# Side-chain replacements in a nanobody against a Bacilli transcriptional regulator

The target was a transcriptional regulator from Bacilli.

Target sequence: MVKICNYGFDESFIDEHRDIHGIAYTQNVLSGRYKNIILWYLKEGDKRFNEIKKLLVSISQGSLTKQLKELEHDKVISRTVYPEVPPKVVYGLTDKGRDLIPVIDMMEAFGEKYSEDSINRK

Starting nanobody, numbered sequentially along its chain: QVQLVETGGGLVQPGGSLRLSCTASGFTVGDSWMHWVRQAPGKGLEWLSSIADEADWTSYADSVKGRFTISRDNAKNTLYLQMNSLQPDDTAVYFCARQDGSNPDEEKLYWGQGTQVTVSS

Structure prediction before any mutation:
Amino acid sequence: MVKICNYGFDESFIDEHRDIHGIAYTQNVLSGRYKNIILWYLKEGDKRFNEIKKLLVSISQGSLTKQLKELEHDKVISRTVYPEVPPKVVYGLTDKGRDLIPVIDMMEAFGEKYSEDSINRK
Amino acid sequence: QVQLVETGGGLVQPGGSLRLSCTASGFTVGDSWMHWVRQAPGKGLEWLSSIADEADWTSYADSVKGRFTISRDNAKNTLYLQMNSLQPDDTAVYFCARQDGSNPDEEKLYWGQGTQVTVSS
Repeated sequence: MVKICNYGFDESFIDEHRDIHGIAYTQNVLSGRYKNIILWYLKEGDKRFNEIKKLLVSISQGSLTKQLKELEHDKVISRTVYPEVPPKVVYGLTDKGRDLIPVIDMMEAFGEKYSEDSINRK
Repeated sequence: QVQLVETGGGLVQPGGSLRLSCTASGFTVGDSWMHWVRQAPGKGLEWLSSIADEADWTSYADSVKGRFTISRDNAKNTLYLQMNSLQPDDTAVYFCARQDGSNPDEEKLYWGQGTQVTVSS
């Protein structure tokens, strides 16, 4: 069960709004400037660290490392190692991560509806 | 200066066990992706195992899975390979290798000089 104490909610509010636990949990999983974009990109398949970094031109290596570790800690992505020298490491969606894709798709649909940039996306 | 020194190799009978150590200087083993790789006589390099910069993530080649265990001791700045159920085709020079930082796509590796393991009946 997700703890909500960081949001300042009291127990009577939580008792009346039991569904807040779900959105608070999901908000915490997706809390990171680039996490939604990383999950979006992984829809296409497994990616190497540098492929993700190249997409996110302004992200530092340290920031990308941190956000990937947080996504992995939350079990929405995982690392797979292929036996080469040096070994090839790729990041991919877990089954739990795939369950977030409808959420990511709705974020994209919202952006397409309300952003001039999405109209010119081709 | 990054340096890696492997020890613990030697001659062992089939079915035996050895524990290899890789002592590092010039960096902290807990901050890097670390690997064990071996080279059998007349063969190319074979990746065996990796441990990520966080201790919970490890991976093994199919040929050694269940027999070998990678680990590290950050207080001693040392990487280990516990090798059990050794067979003659495990005979090789064993190397530890460091991949710089937490970027698993870093192509540059720092290598030790290797330690010989011979499994002979």

All structures and binding outcomes described here were computed by a predictive model, and none was measured.

## Trial 1: Gln99Tyr

Gln99Tyr, in CDR3 of the starting design, was predicted to be harmful. The glutamine had only grazed the target's Pro86, and with tyrosine the complex could not be modelled reliably. So slight a contact did not explain the loss. The starting design remained the incumbent.

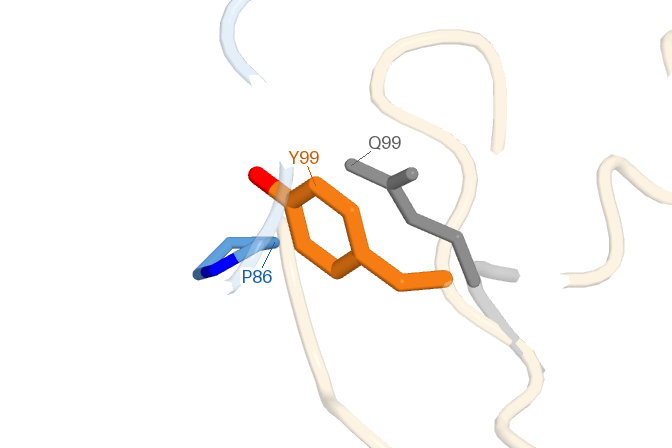
Gln99Tyr near target Pro86, overlaid on the earlier pose, with the old side chain gray, the new one orange and the target blue. In every panel, a dashed line is a polar contact in that particular model; the text follows the consensus of the predictions, so the two can differ.

## Trial 2: Leu109Arg

With Leu109Arg in CDR3, the nanobody was predicted to bind more weakly. Leucine had rested against Pro86 in a target loop, whereas the arginine variant found no convincing placement. A charged side chain was probably a poor partner for the nonpolar proline ring.

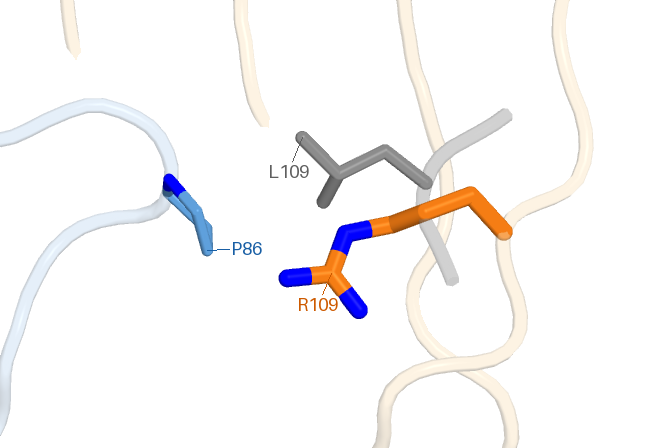
Leu109Arg beside target Pro86.

## Trial 3: Asp105Phe

The CDR3 replacement Asp105Phe was predicted to weaken binding. Aspartate had formed a salt bridge with the target's Arg48 and hydrogen bonds to the backbone of its Phe49 and Asn50. Phenylalanine could supply neither interaction, which may explain why no dependable pose emerged.

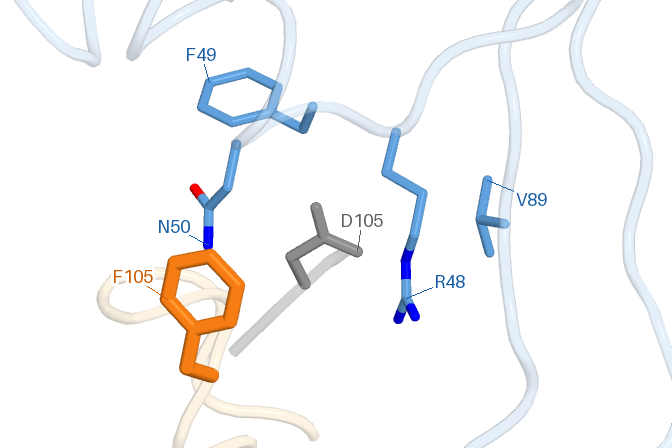
Asp105Phe overlaid on the earlier pose, with target Arg48, Phe49, Asn50 and Val89.

## Trial 4: Ser50Phe

Ser50Phe, in CDR2, was predicted to be harmless but brought no advantage, and it was not kept. Serine had scarcely reached the target's Pro87, while phenylalanine lay against both Pro87 and Val81. Nearby, binder Trp57 gained contact with target Val89, but binder Trp33 and Ser59 lost their packing against target Arg79 and Val81, respectively. The gains and losses apparently cancelled.

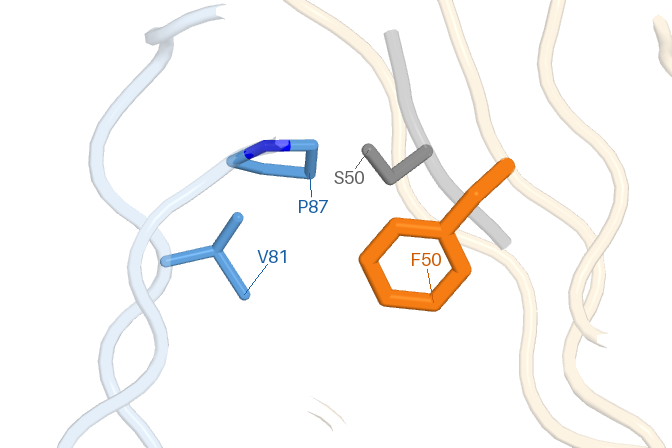
Ser50Phe with target Val81 and Pro87.

## Trial 5: Asn103Ser

The CDR3 variant Asn103Ser was predicted to bind more weakly. Asparagine had packed against the target's helical residues Phe49 and Gln61 and hydrogen-bonded to Asn50 and Gln61. With serine, the nanobody's placement became uncertain. Although polar, serine was perhaps too short to span these partners.

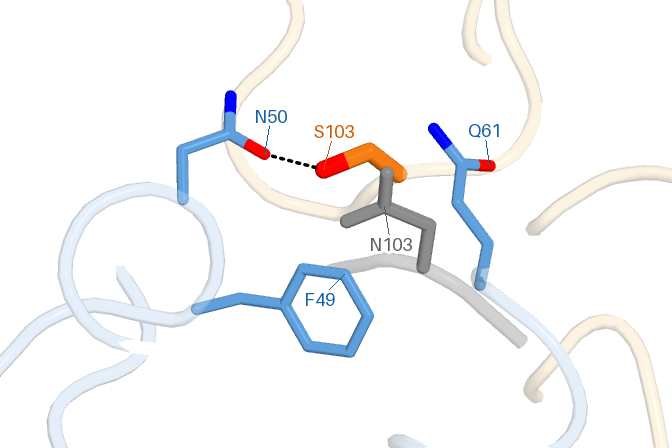
Asn103Ser with target Phe49, Asn50 and Gln61.

## Trial 6: Asn103Leu

Asn103Leu, at the same position, was predicted to be harmful. Leucine offered roughly the bulk of asparagine without an amide to bond with the target's Asn50 and Gln61, and it gave no reliable complex. Together with serine, it suggested that this pose needed both reach and polarity here.

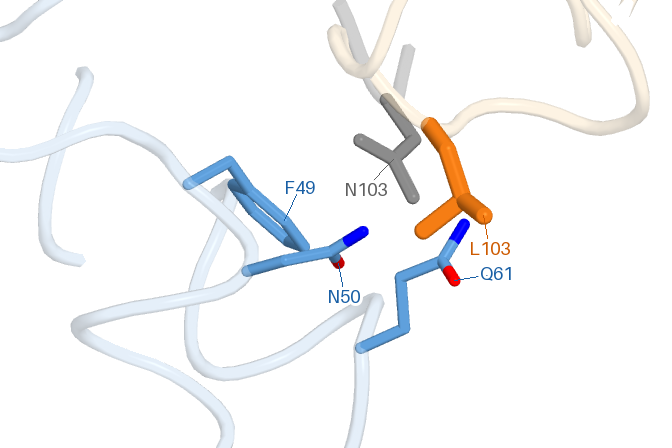
Asn103Leu with target Phe49, Asn50 and Gln61.

## Trial 7: Asp105Met

Weaker binding was predicted for Asp105Met in CDR3. Methionine, though flexible, had no carboxylate to pair with the target's Arg48 or the adjoining backbone, and the variant could not be placed with confidence. Since an aromatic and a flexible side chain had both fared poorly, the missing polar interactions were the likelier cause than shape.

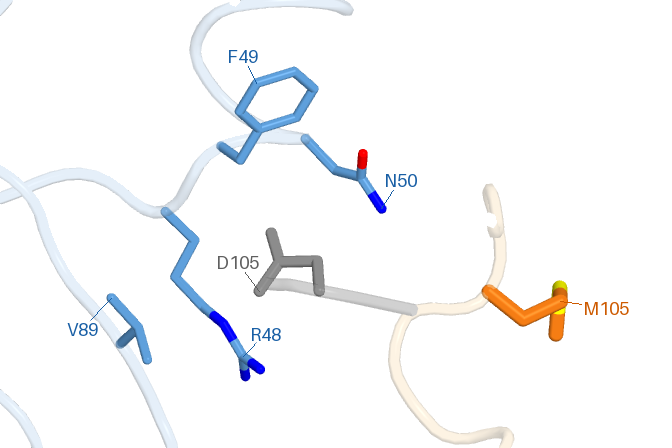
Asp105Met overlaid on the earlier pose, with target Arg48, Phe49, Asn50 and Val89.

## Trial 8: Ser59Val

With Ser59Val in CDR2, the nanobody was predicted to bind more tightly, and it became the incumbent. Both side chains packed against Val81 on a target strand. The partner was therefore unchanged, but valine presumably matched its nonpolar surface better than a hydroxyl had.

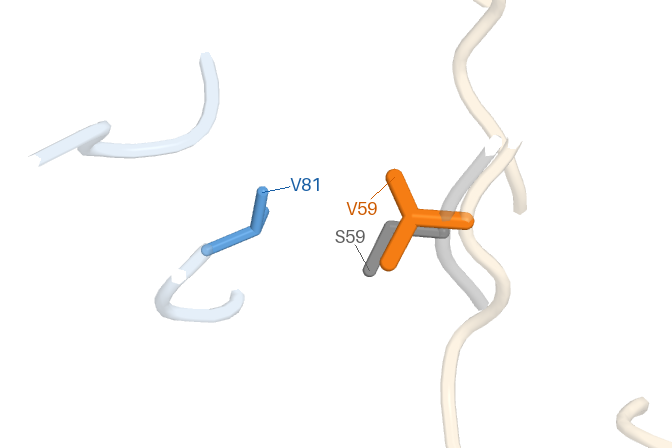
Ser59Val beside target Val81.

## Trial 9: Leu109Tyr

Leu109Tyr, in CDR3 of the Val59 incumbent, was predicted to be harmful. Tyrosine preserved the contact with target Pro86, but the binder's framework residues Val37 and Trp111 lost their hold on target Val85. Elsewhere, binder Trp33 reached target Val81, and the salt bridge to target Arg79 passed from binder Glu54 to Asp53. In this pose, the larger ring may have eased the target loop away from the framework.

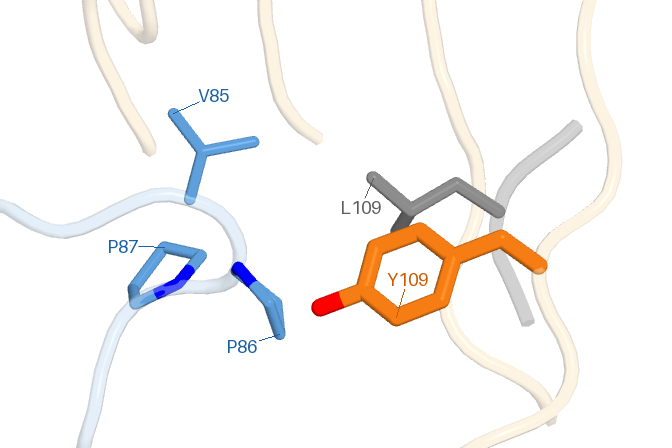
Leu109Tyr with target Val85, Pro86 and Pro87.

## Trial 10: Ser50Thr

Ser50Thr in CDR2 was predicted to be helpful and joined Val59 in the incumbent. Threonine, like serine, only brushed the target's Pro87, so the contacts did not explain the gain. Its extra methyl group may have improved the local fit without the rearrangement seen with phenylalanine.

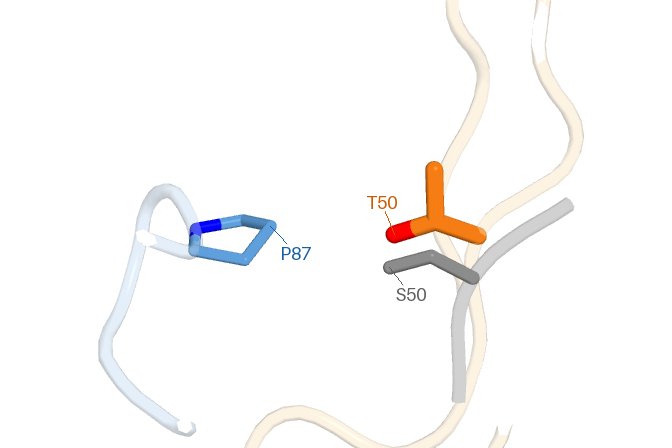
Ser50Thr near target Pro87.

## Trial 11: Val59Ser

The reversion Val59Ser was predicted to weaken binding, and valine stayed. Serine still lay against the target's Val81. The preference for valine thus held with either serine or threonine at binder position 50, supporting the inference that the nonpolar character of this contact mattered.

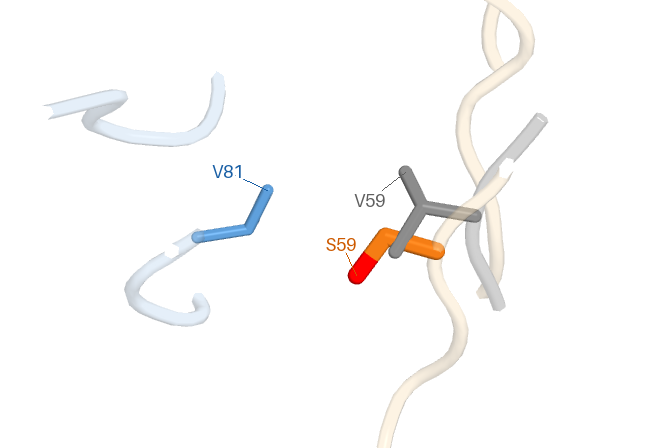
Val59Ser beside target Val81.

## Trial 12: Gly101Phe

The CDR3 variant Gly101Phe was predicted to bind more tightly and became the incumbent. Glycine had made no persistent contact, whereas the phenyl ring settled against the target's Phe49, Asn50 and Gln61, the helical patch that binder Asn103 had occupied in the starting design.

The nanobody also shifted on the target. Its Trp33 left target Arg79 for Phe49, and its Asp53 gained packing and a hydrogen bond with target Thr65. Binder Glu54 stopped packing against target Lys69, and binder Trp57 lost a hydrogen bond to target Glu72. Covering the patch with an aromatic ring plausibly drove the gain, although its contribution could not be separated from that of the shift.

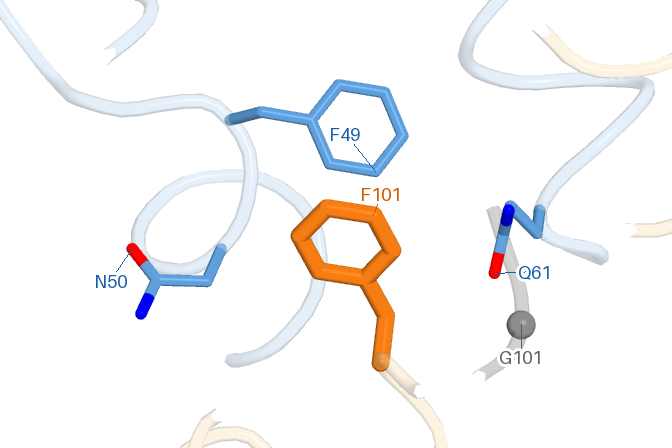
Gly101Phe with target Phe49, Asn50 and Gln61, the old binder overlaid on the new pose.

## Trial 13: Asp56Gly

Asp56Gly in CDR2 was predicted to be helpful and was carried forward. The aspartate's salt bridge to target Lys69 gave way to a backbone hydrogen bond with the same lysine, and binder Phe101 gained contact with target Lys53. A surface salt bridge often contributes little because water competes for both charges, and giving this one up may have let the loop sit more comfortably.

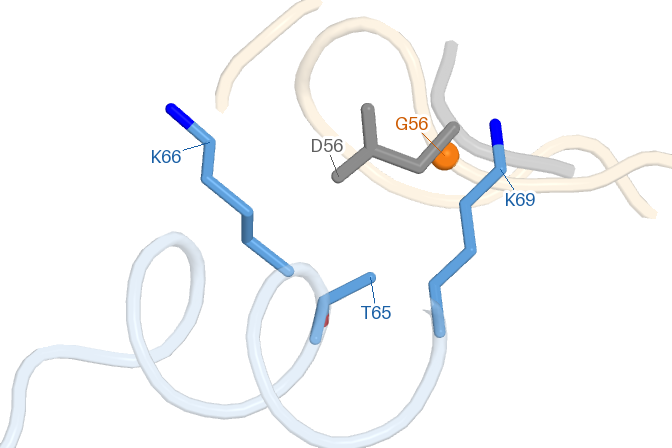
Asp56Gly with target Thr65, Lys66 and Lys69.

## Trial 14: Gly56Glu

Gly56Glu was predicted to leave binding about the same, so glycine remained. Glutamate made only glancing contact with target Lys69 in place of the backbone hydrogen bond, and binder Phe101 lost its contact with target Lys53. Because a negative charge returned without a clear penalty, the drawback of aspartate had probably been its particular geometry.

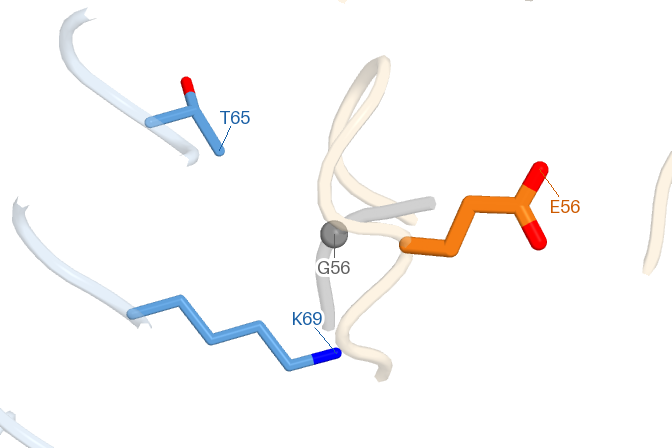
Gly56Glu with target Thr65 and Lys69.

## Trial 15: Pro104Ser

The CDR3 replacement Pro104Ser was predicted to be harmless, and the incumbent stood. Proline had originally nestled against the target's Phe49, Val89 and Tyr91, but by now it rested on Lys54. Serine hardly reached that lysine, while binder Ala55 picked up contact with target Lys66. The proline ring appeared dispensable in the shifted pose.

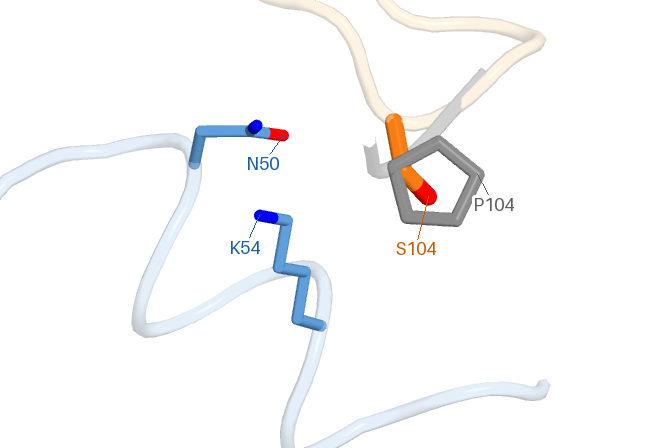
Pro104Ser with target Asn50 and Lys54.

## Trial 16: Leu109Tyr

Applied to the incumbent carrying Thr50, Gly56, Val59 and Phe101, Leu109Tyr was predicted to be neutral and was not retained. Tyrosine took over leucine's packing against target Pro86. Binder Asp31 gained a backbone hydrogen bond to target Gln61, while binder Gln99 and Phe101 lost their packing against target Pro86 and Lys53, respectively. Unlike in trial 9, the framework kept its contacts with target Val85, which may be why the same replacement was now tolerated.

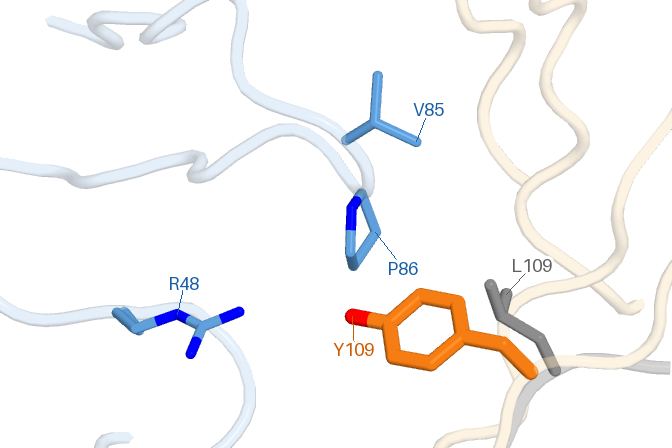
Leu109Tyr with target Arg48, Val85 and Pro86.

## Trial 17: Ser32Asn

With Ser32Asn in CDR1, the nanobody was predicted to bind about as tightly as the incumbent, which was kept. Both residues merely skimmed the target's Gln61, although binder Ala55 gained contact with target Lys66. The position seemed too peripheral for this polar exchange to matter.

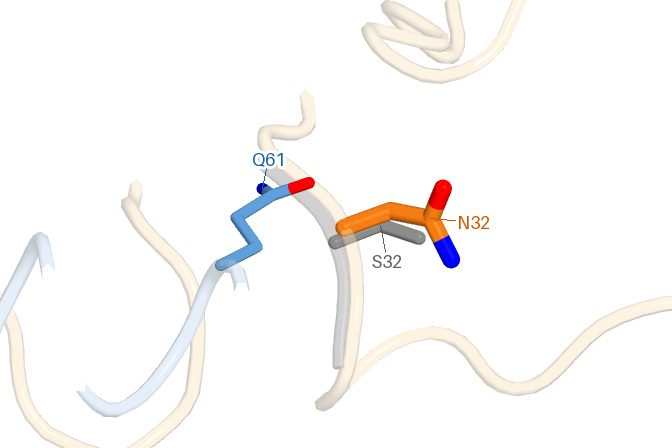
Ser32Asn near target Gln61.

## Trial 18: Gly56Tyr

Gly56Tyr in CDR2 was predicted to be neither helpful nor harmful, and glycine was retained. Tyrosine traded the backbone hydrogen bond to target Lys69 for packing against target Thr65 and Lys66. Hydrogen bonds from binder Asp53 to target Gln61 and from the binder's Ala55 backbone to target Lys69 also disappeared. The added packing probably just offset the lost polar contacts.

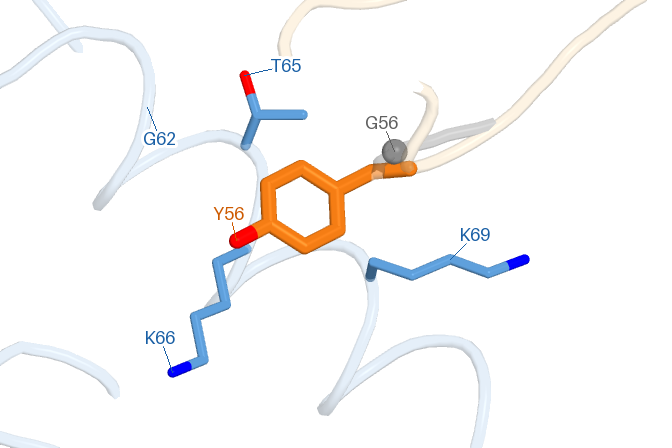
Gly56Tyr with target Gly62, Thr65, Lys66 and Lys69.

## The design with Ser50Thr, Asp56Gly, Ser59Val and Gly101Phe

The incumbent from trial 13 ranked best in the series. It was predicted to bind far more tightly than the starting design, with a confidently modelled interface.

Final nanobody: QVQLVETGGGLVQPGGSLRLSCTASGFTVGDSWMHWVRQAPGKGLEWLSTIADEAGWTVYADSVKGRFTISRDNAKNTLYLQMNSLQPDDTAVYFCARQDFSNPDEEKLYWGQGTQVTVSS

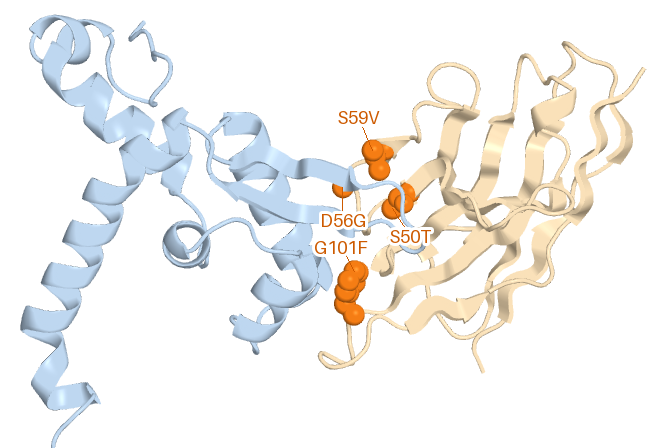
The final complex, with the target pale blue, the binder pale orange and the side chains that differ from the start as orange spheres.

Along the target's stretch from Val81 to Pro87, the predictions favored largely nonpolar partners. Binder Val37, Leu45 and Trp111 met target Val85, binder Trp47 covered target Val81, Pro83 and Pro87, and binder Leu109 lay on target Pro86. Valine at binder position 59 and threonine at 50 were both preferred to serine.

On the target's helices, the predictions favored an aromatic ring at binder position 101, against Phe49, Asn50, Lys53 and Gln61. Binder Trp33 and Trp57 added packing around target Val89. Polar contacts completed the final interface, linking binder Asp53 to target Gln61 and Thr65, binder Glu107 to target Arg48 and Asn50, and the CDR2 backbone to target Lys69. In this pose, binder positions 32 and 104 tolerated the replacements tried, and glycine, glutamate and tyrosine served about equally at 56.

The predictions disfavored aspartate at binder position 56, and tyrosine at 109 when it came with a loss of framework packing. In the starting pose they also disfavored tyrosine at 99, arginine at 109 and every replacement tried for Asn103 or Asp105. Those two residues were no longer among the final contacts and were not retested, so their predicted importance may have belonged to the earlier pose alone.